# Substitutions at a nanobody interface

The target is Regulator of ribonuclease activity B domain-containing protein: MEFPTDDNGQILAEMHQEGVDLNKSHTLDFFILFEKQADAEKFAKVISEDDLAPATKHQKCPDTGVFEVLVSIEMVPDHQLITDMENYLESIANPLNGYGDGWGILAE

The starting binder is a nanobody (VHH): QLQLVESGGGLVQAGGSLRLSCTASGSTHSMGWFRQGPGKEREFVAYINVYGGYTYYADSVKGRFTISRDNAKNTLYLQMNSLKSEDTAVYYCAARRFASSTFDVWGKGTRVTVSS

Computed backbone of the complex, before any changes:
Amino acid sequence: MEFPTDDNGQILAEMHQEGVDLNKSHTLDFFILFEKQADAEKFAKVISEDDLAPATKHQKCPDTGVFEVLVSIEMVPDHQLITDMENYLESIANPLNGYGDGWGILAE
Amino acid sequence: QLQLVESGGGLVQAGGSLRLSCTASGSTHSMGWFRQGPGKEREFVAYINVYGGYTYYADSVKGRFTISRDNAKNTLYLQMNSLKSEDTAVYYCAARRFASSTFDVWGKGTRVTVSS
Repeated sequence: MEFPTDDNGQILAEMHQEGVDLNKSHTLDFFILFEKQADAEKFAKVISEDDLAPATKHQKCPDTGVFEVLVSIEMVPDHQLITDMENYLESIANPLNGYGDGWGILAE
Repeated sequence: QLQLVESGGGLVQAGGSLRLSCTASGSTHSMGWFRQGPGKEREFVAYINVYGGYTYYADSVKGRFTISRDNAKNTLYLQMNSLKSEDTAVYYCAARRFASSTFDVWGKGTRVTVSS
């Protein structure tokens, strides 16, 4: 299986090598970082009202003190879909001083 | 198994500069630098997101330290300028693995000593 050469392609290649079945639907967590709790809460509220109805939670990272919003979406981890989702989430986050921090699949 | 190896520590005069490197054995999510000074608890120094476009610093190092990363080389850097005696510490590279909520991979550290 061949993967694009960008950061997301590299992540997918490593997951495949580790035995993740990329042809199945998974819960993907997308990470969005904020320095202010109020901005994280505003972003989480906007996303929770999205037609996709994604699950959201937000928390303060104990190691850094930075706030993060996890956006959980059930999807097949397709490179284009992931990249489009990251761009979409950042388009909402950036005006709120938020920044994307990648994505992952939680191991069960 | 992901491994992190720091290098670049040493003895430097106050006001001087030093550049630390951390090489990872594979791809990482976000990364950071932490430090532990003599008789102190480990403290956060600097954070960089997975793509390198967002950085965040502890107040004590803002304007003096710069974190950066080169994902093609799996390497994290810390440029330390205007060093002070209170910057004396063992500096640790740390990384989050994918889907981790905390930094769960740590290097063994590299010692930085700032002499007055």

The target site spans strands bearing F31, L33, V66 and Y99 through G104, a helix bearing I11, E14, M15 and E18, and loops that include E35, D63 and T64. Numbering is sequential along each chain and follows no antibody scheme. All structures and binding effects described here are computed, not measured. Each mutant is compared with the baseline, the best design so far.

## The helix and the strand surface

The first substitution is F to I at position 98, where the binder's ring rests on target I11. It has a neutral predicted influence on binding, and the baseline stands. Isoleucine touches target G104 instead, perhaps trading one modest contact for another.

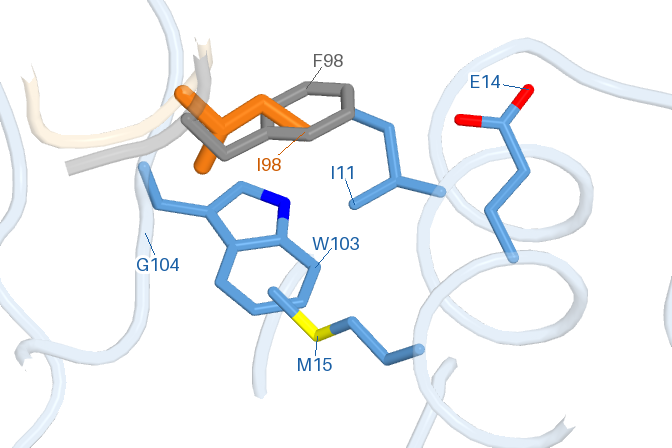
F to I at position 98 near target I11 and G104, with the old side chain gray, the new one orange and target residues blue. The close-ups each come from a single predicted structure, whose polar contacts are dashed; only those that persist from model to model count as bonds in the text.

Binder Y54 lies against target L33, E35 and Y99 and hydrogen-bonds to E35. Substituting Y to P at position 54 gives a looser predicted binder than the baseline. No reliable pose emerges, but proline lacks the aromatic ring and hydroxyl and may also distort the loop.

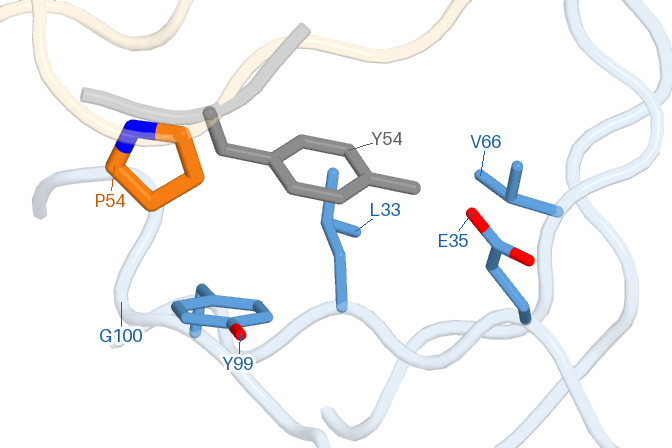
Y to P at position 54, near target L33, E35 and Y99.

Y to H at position 54 replaces the same tyrosine with a smaller aromatic residue. The modelled interface is plausibly less stable, so tyrosine stays. The pose is again uncertain; histidine may be too short or too polar for this patch.

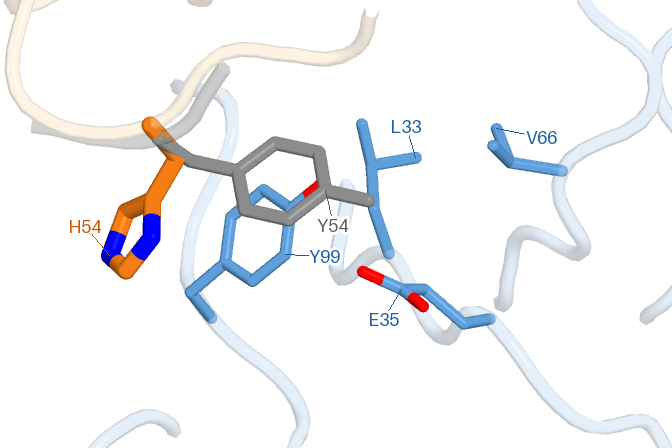
Y to H at position 54, near target L33, E35, V66 and Y99.

## Around target D101

Binder Y47 contacts target L33 and T64 and hydrogen-bonds to target D101. With Y to M at position 47, the modelled complex seems much more tightly bound, and this mutant becomes the baseline. Methionine keeps only the T64 contact. Elsewhere, binder H29 gains contact with target G102 and a hydrogen bond to the target's W103 backbone, while binder Y54 reaches target V66. A slimmer, flexible side chain may let the surrounding loops settle more favorably.

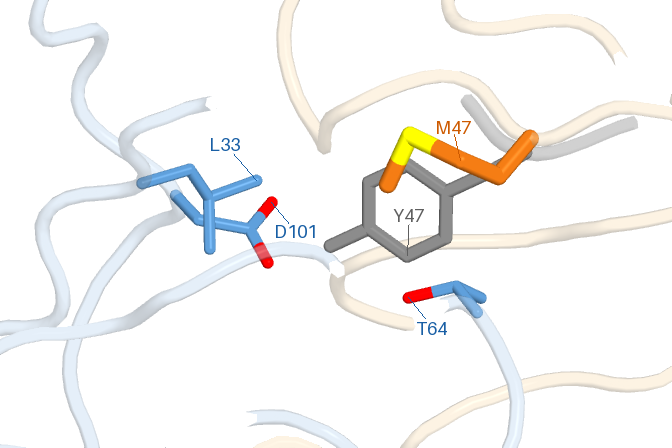
Y to M at position 47, near target L33, T64 and D101.

Binder H29 now sits against target D101 and G102 while bonding to the W103 backbone. Given H to Y at position 29, the binder is predicted to bind much better, and the substitution joins M47 in the baseline. Tyrosine preserves those interactions and adds packing against target I11 and W103, suggesting that its larger ring bridges helix and strand. Binder R97 also gains a salt bridge to target E18.

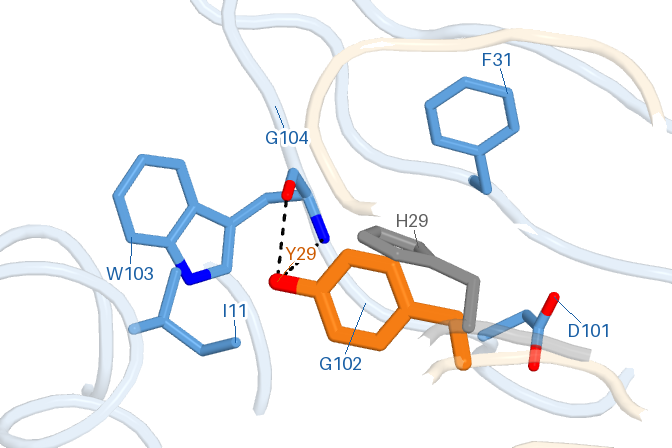
H to Y at position 29, near target I11, D101, G102 and W103.

## The helix face and the strand backbone

In this baseline, binder F98 lies along target I11, E14, M15 and E18. F to L at position 98 is predicted to strongly disfavor binding and is not kept. Leucine touches only target M15 and G104. The phenylalanine now covers more helix than when isoleucine was tried, which may explain why replacing it is costly here.

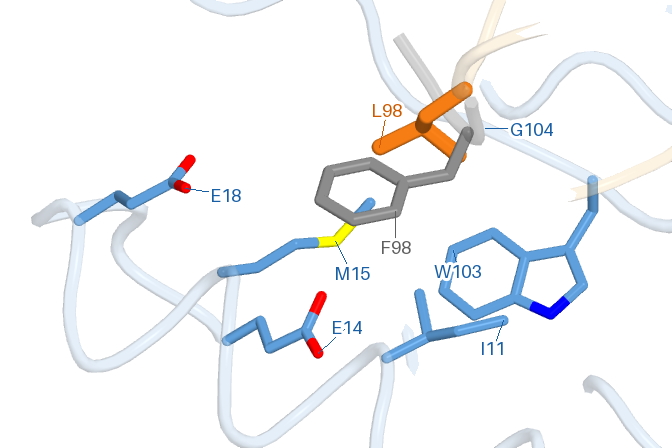
F to L at position 98, near target I11, E14, M15, E18 and G104.

Binder V50 touches target D101 and hydrogen-bonds to it through its own backbone. The mutant with V to K at position 50 is computed to be a far looser binder than the baseline. Both interactions survive, but lysine forms no salt bridge with the aspartate. Binder Y54 loses contact with target L33 and E35, so the long side chain may unsettle neighboring packing.

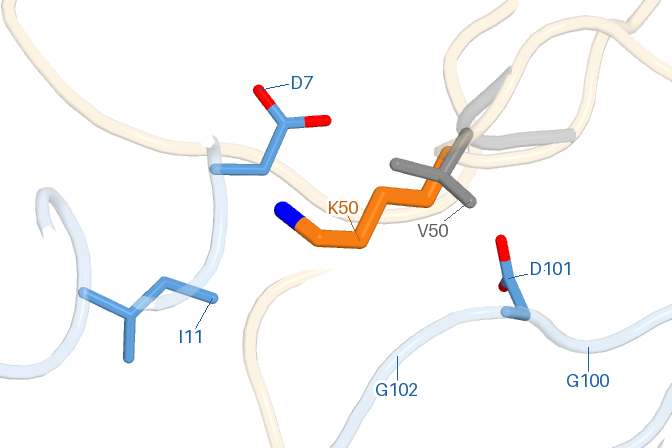
V to K at position 50, near target D7, G100 and D101.

## The rim near target F31 and L106

Binder A99 only grazes target I105 and L106. After A to V at position 99, the modelled interface is plausibly much less stable, and alanine stays. Valine just brushes L106, and the contacts do not explain so large an effect.

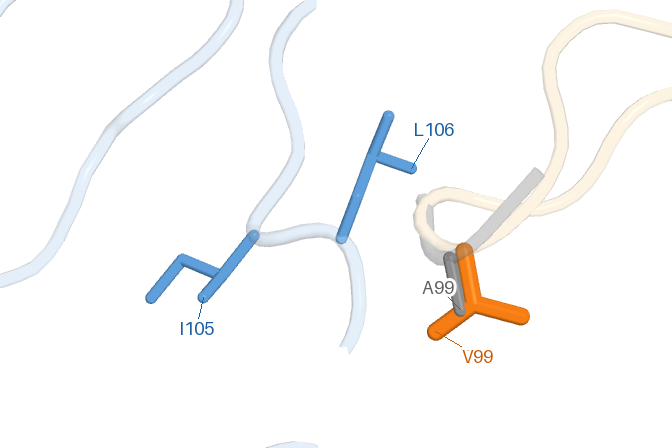
A to V at position 99, near target I105 and L106.

Binder S100 makes glancing contact with target F31 and L106. With S to F at position 100, the predicted complex seems far more loosely bound than the baseline. The new ring scarcely reaches F31, while binder S101 loses that residue and binder M47 loses target V66. The added bulk appears to disturb more packing than it supplies.

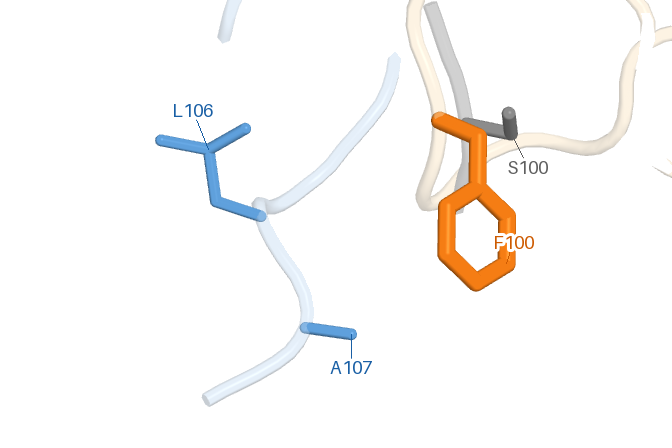
S to F at position 100, near target L106 and A107.

## The acidic flanks at target E35 and E18

Binder Y56 rests against target E35 and V66. Given Y to D at position 56, the binder is expected to bind much worse, so tyrosine is retained. Aspartate hardly meets V66, and binder Y54 loses target L33. Removing a broad ring and placing a negative charge near E35 probably both contribute.

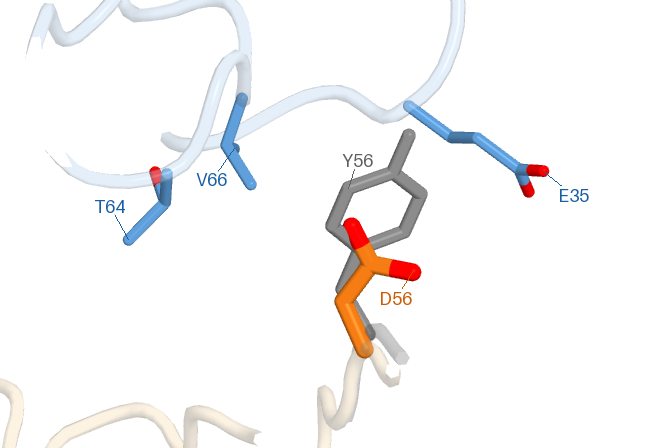
Y to D at position 56, near target E35, T64 and V66.

Binder R97 forms a salt bridge with target E18. R to Y at position 97 strongly disfavors predicted binding, leaving the baseline unchanged. Tyrosine only skims target E14 and E18; a neutral ring apparently cannot replace a positive charge beside this acidic helix.

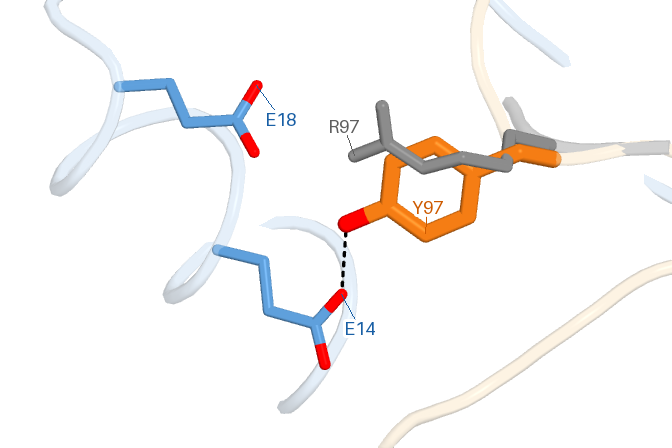
R to Y at position 97, near target E14 and E18.

F to M at position 98 puts a flexible chain in place of the ring that spans target I11, E14, M15 and E18. The result is a far looser predicted binder than the baseline. Methionine finds no persistent contact, and binder Y29 loses its packing on target I11 and D101. As with leucine, hydrophobicity alone seems insufficient without the ring's breadth.

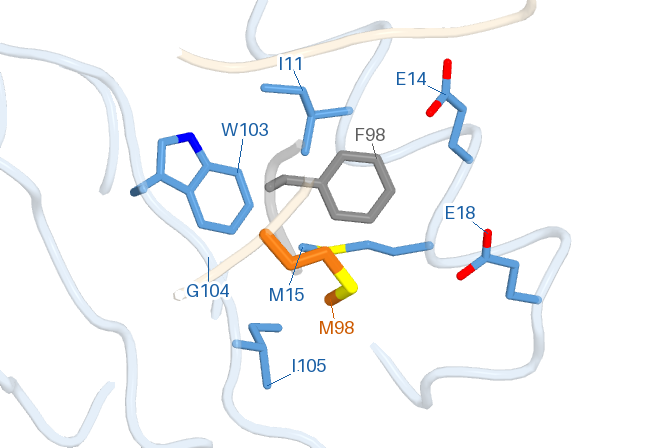
F to M at position 98, near target I11, E14, M15 and E18.

## Across the target's strands

S to Y at position 100 replaces the serine that lightly touches target F31 and L106. The computed interface is plausibly much less stable, and serine stays. Tyrosine does pack against target F31, K57, Q59 and L70, but binder Y29 loses target I11 and D101, and binder M47 loses target V66. Like phenylalanine, it may shift the binder at the expense of established contacts.

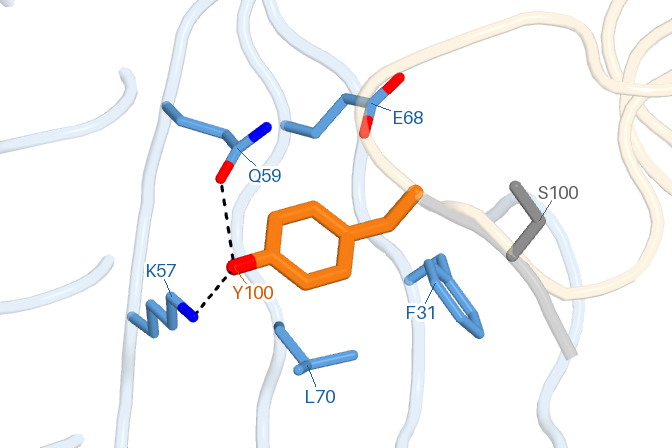
S to Y at position 100, with the old binder laid onto the new pose, near target F31, K57, Q59 and L70.

Binder Y54 now contacts target L33, E35, V66 and Y99. With Y to H at position 54, this time alongside M47 and Y29, the modelled complex seems much more loosely bound than the baseline. Histidine retains only target Y99, supporting the inference that this patch needs tyrosine's reach.

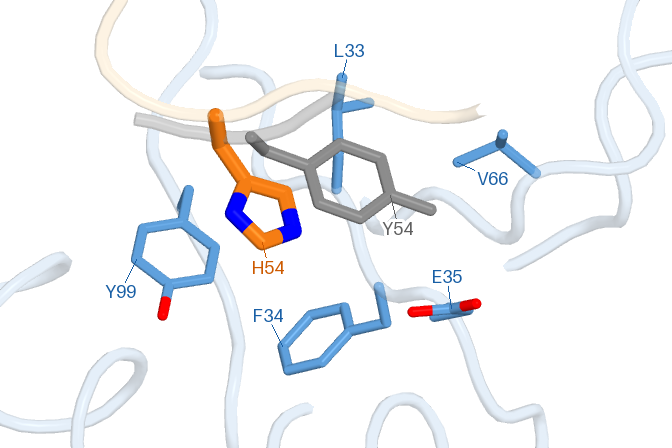
Y to H at position 54, beside target L33, E35, V66 and Y99.

Binder S30 hydrogen-bonds to target D101 through both backbone and side chain. Given S to L at position 30, the binder is predicted to bind far worse, and serine is kept. There is no dependable pose to inspect, but leucine lacks the hydroxyl and may crowd the aspartate.

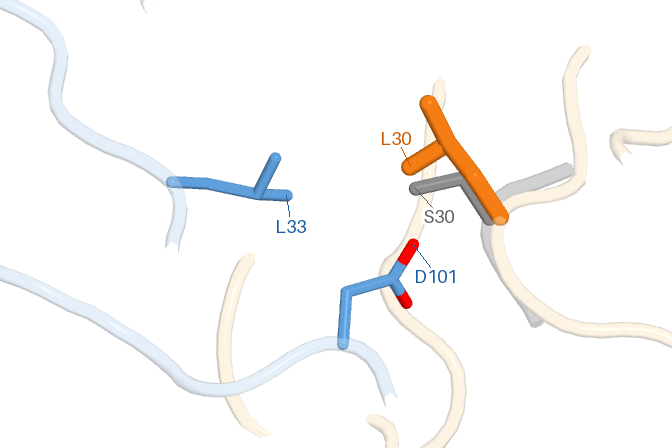
S to L at position 30, near target L33 and D101.

Binder S101 sits against target F31. S to D at position 101 has a roughly neutral influence on predicted binding and is not carried forward. The aspartate touches target F31 and L106, while binder F103 loses its backbone hydrogen bond to target D63. The gain and loss may offset each other.

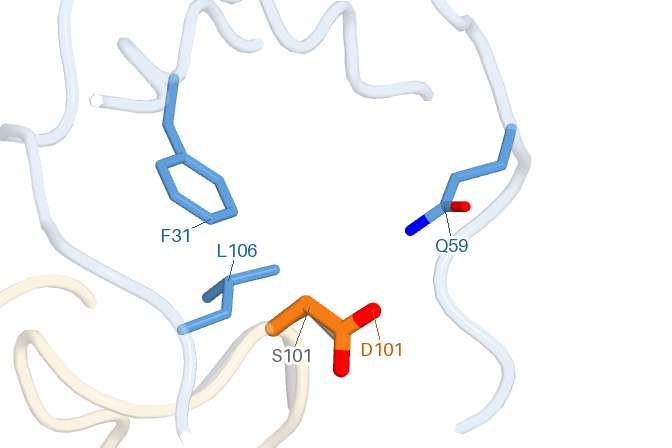
S to D at binder position 101, near target F31, Q59 and L106.

Binder Y29 contacts target I11, D101, G102 and W103 and hydrogen-bonds to the W103 backbone. Y to M at position 29 yields a looser predicted binder than the baseline. Methionine touches target F31 and D101 but gives up the hydrogen bond and the link to I11. Histidine also lacked that link, suggesting that tyrosine's advantage combines reach with a polar tip.

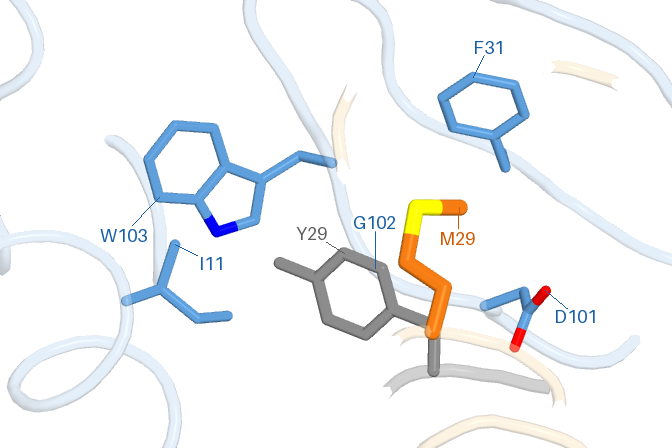
Y to M at position 29, near target I11, F31, D101 and W103.

## The whole interface

The best design carries Y to M at position 47 and H to Y at position 29. Its interface is confidently modelled, and it is predicted to bind far better than the starting nanobody.

Its sequence is: QLQLVESGGGLVQAGGSLRLSCTASGSTYSMGWFRQGPGKEREFVAMINVYGGYTYYADSVKGRFTISRDNAKNTLYLQMNSLKSEDTAVYYCAARRFASSTFDVWGKGTRVTVSS

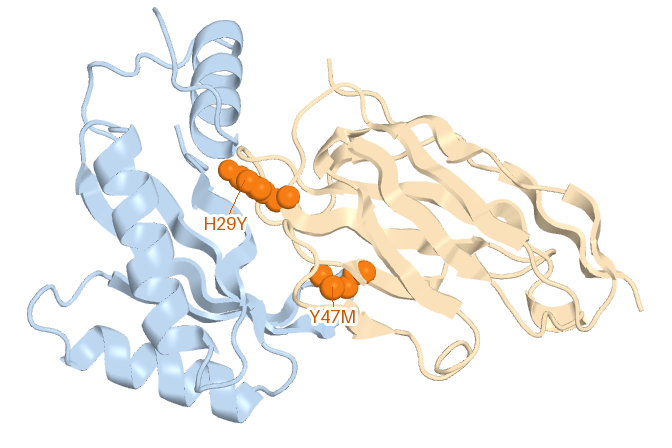
The final complex, with the target pale blue, the binder pale orange and side chains that differ from the start as orange spheres.

Against this target, the predictions favor aromatic side chains on either side of a polar center. Binder Y29 links the target's helix and strand, binder F98 covers the helix, and binder Y54 and Y56 cover the patch around target E35 and V66. At the center, binder S30, R96 and the V50 backbone engage target D101. The predictions also favor a positive residue at binder position 97, facing target E18, and flexible methionine over tyrosine at position 47.

Binder position 101 tolerates aspartate, but positions 30, 99 and 100 fare best with their small residues. The predictions argue against lysine at position 50, aspartate at position 56, replacing the contacting rings of this design with smaller or nonaromatic side chains, and adding bulk at the rim, even where that bulk makes new contacts.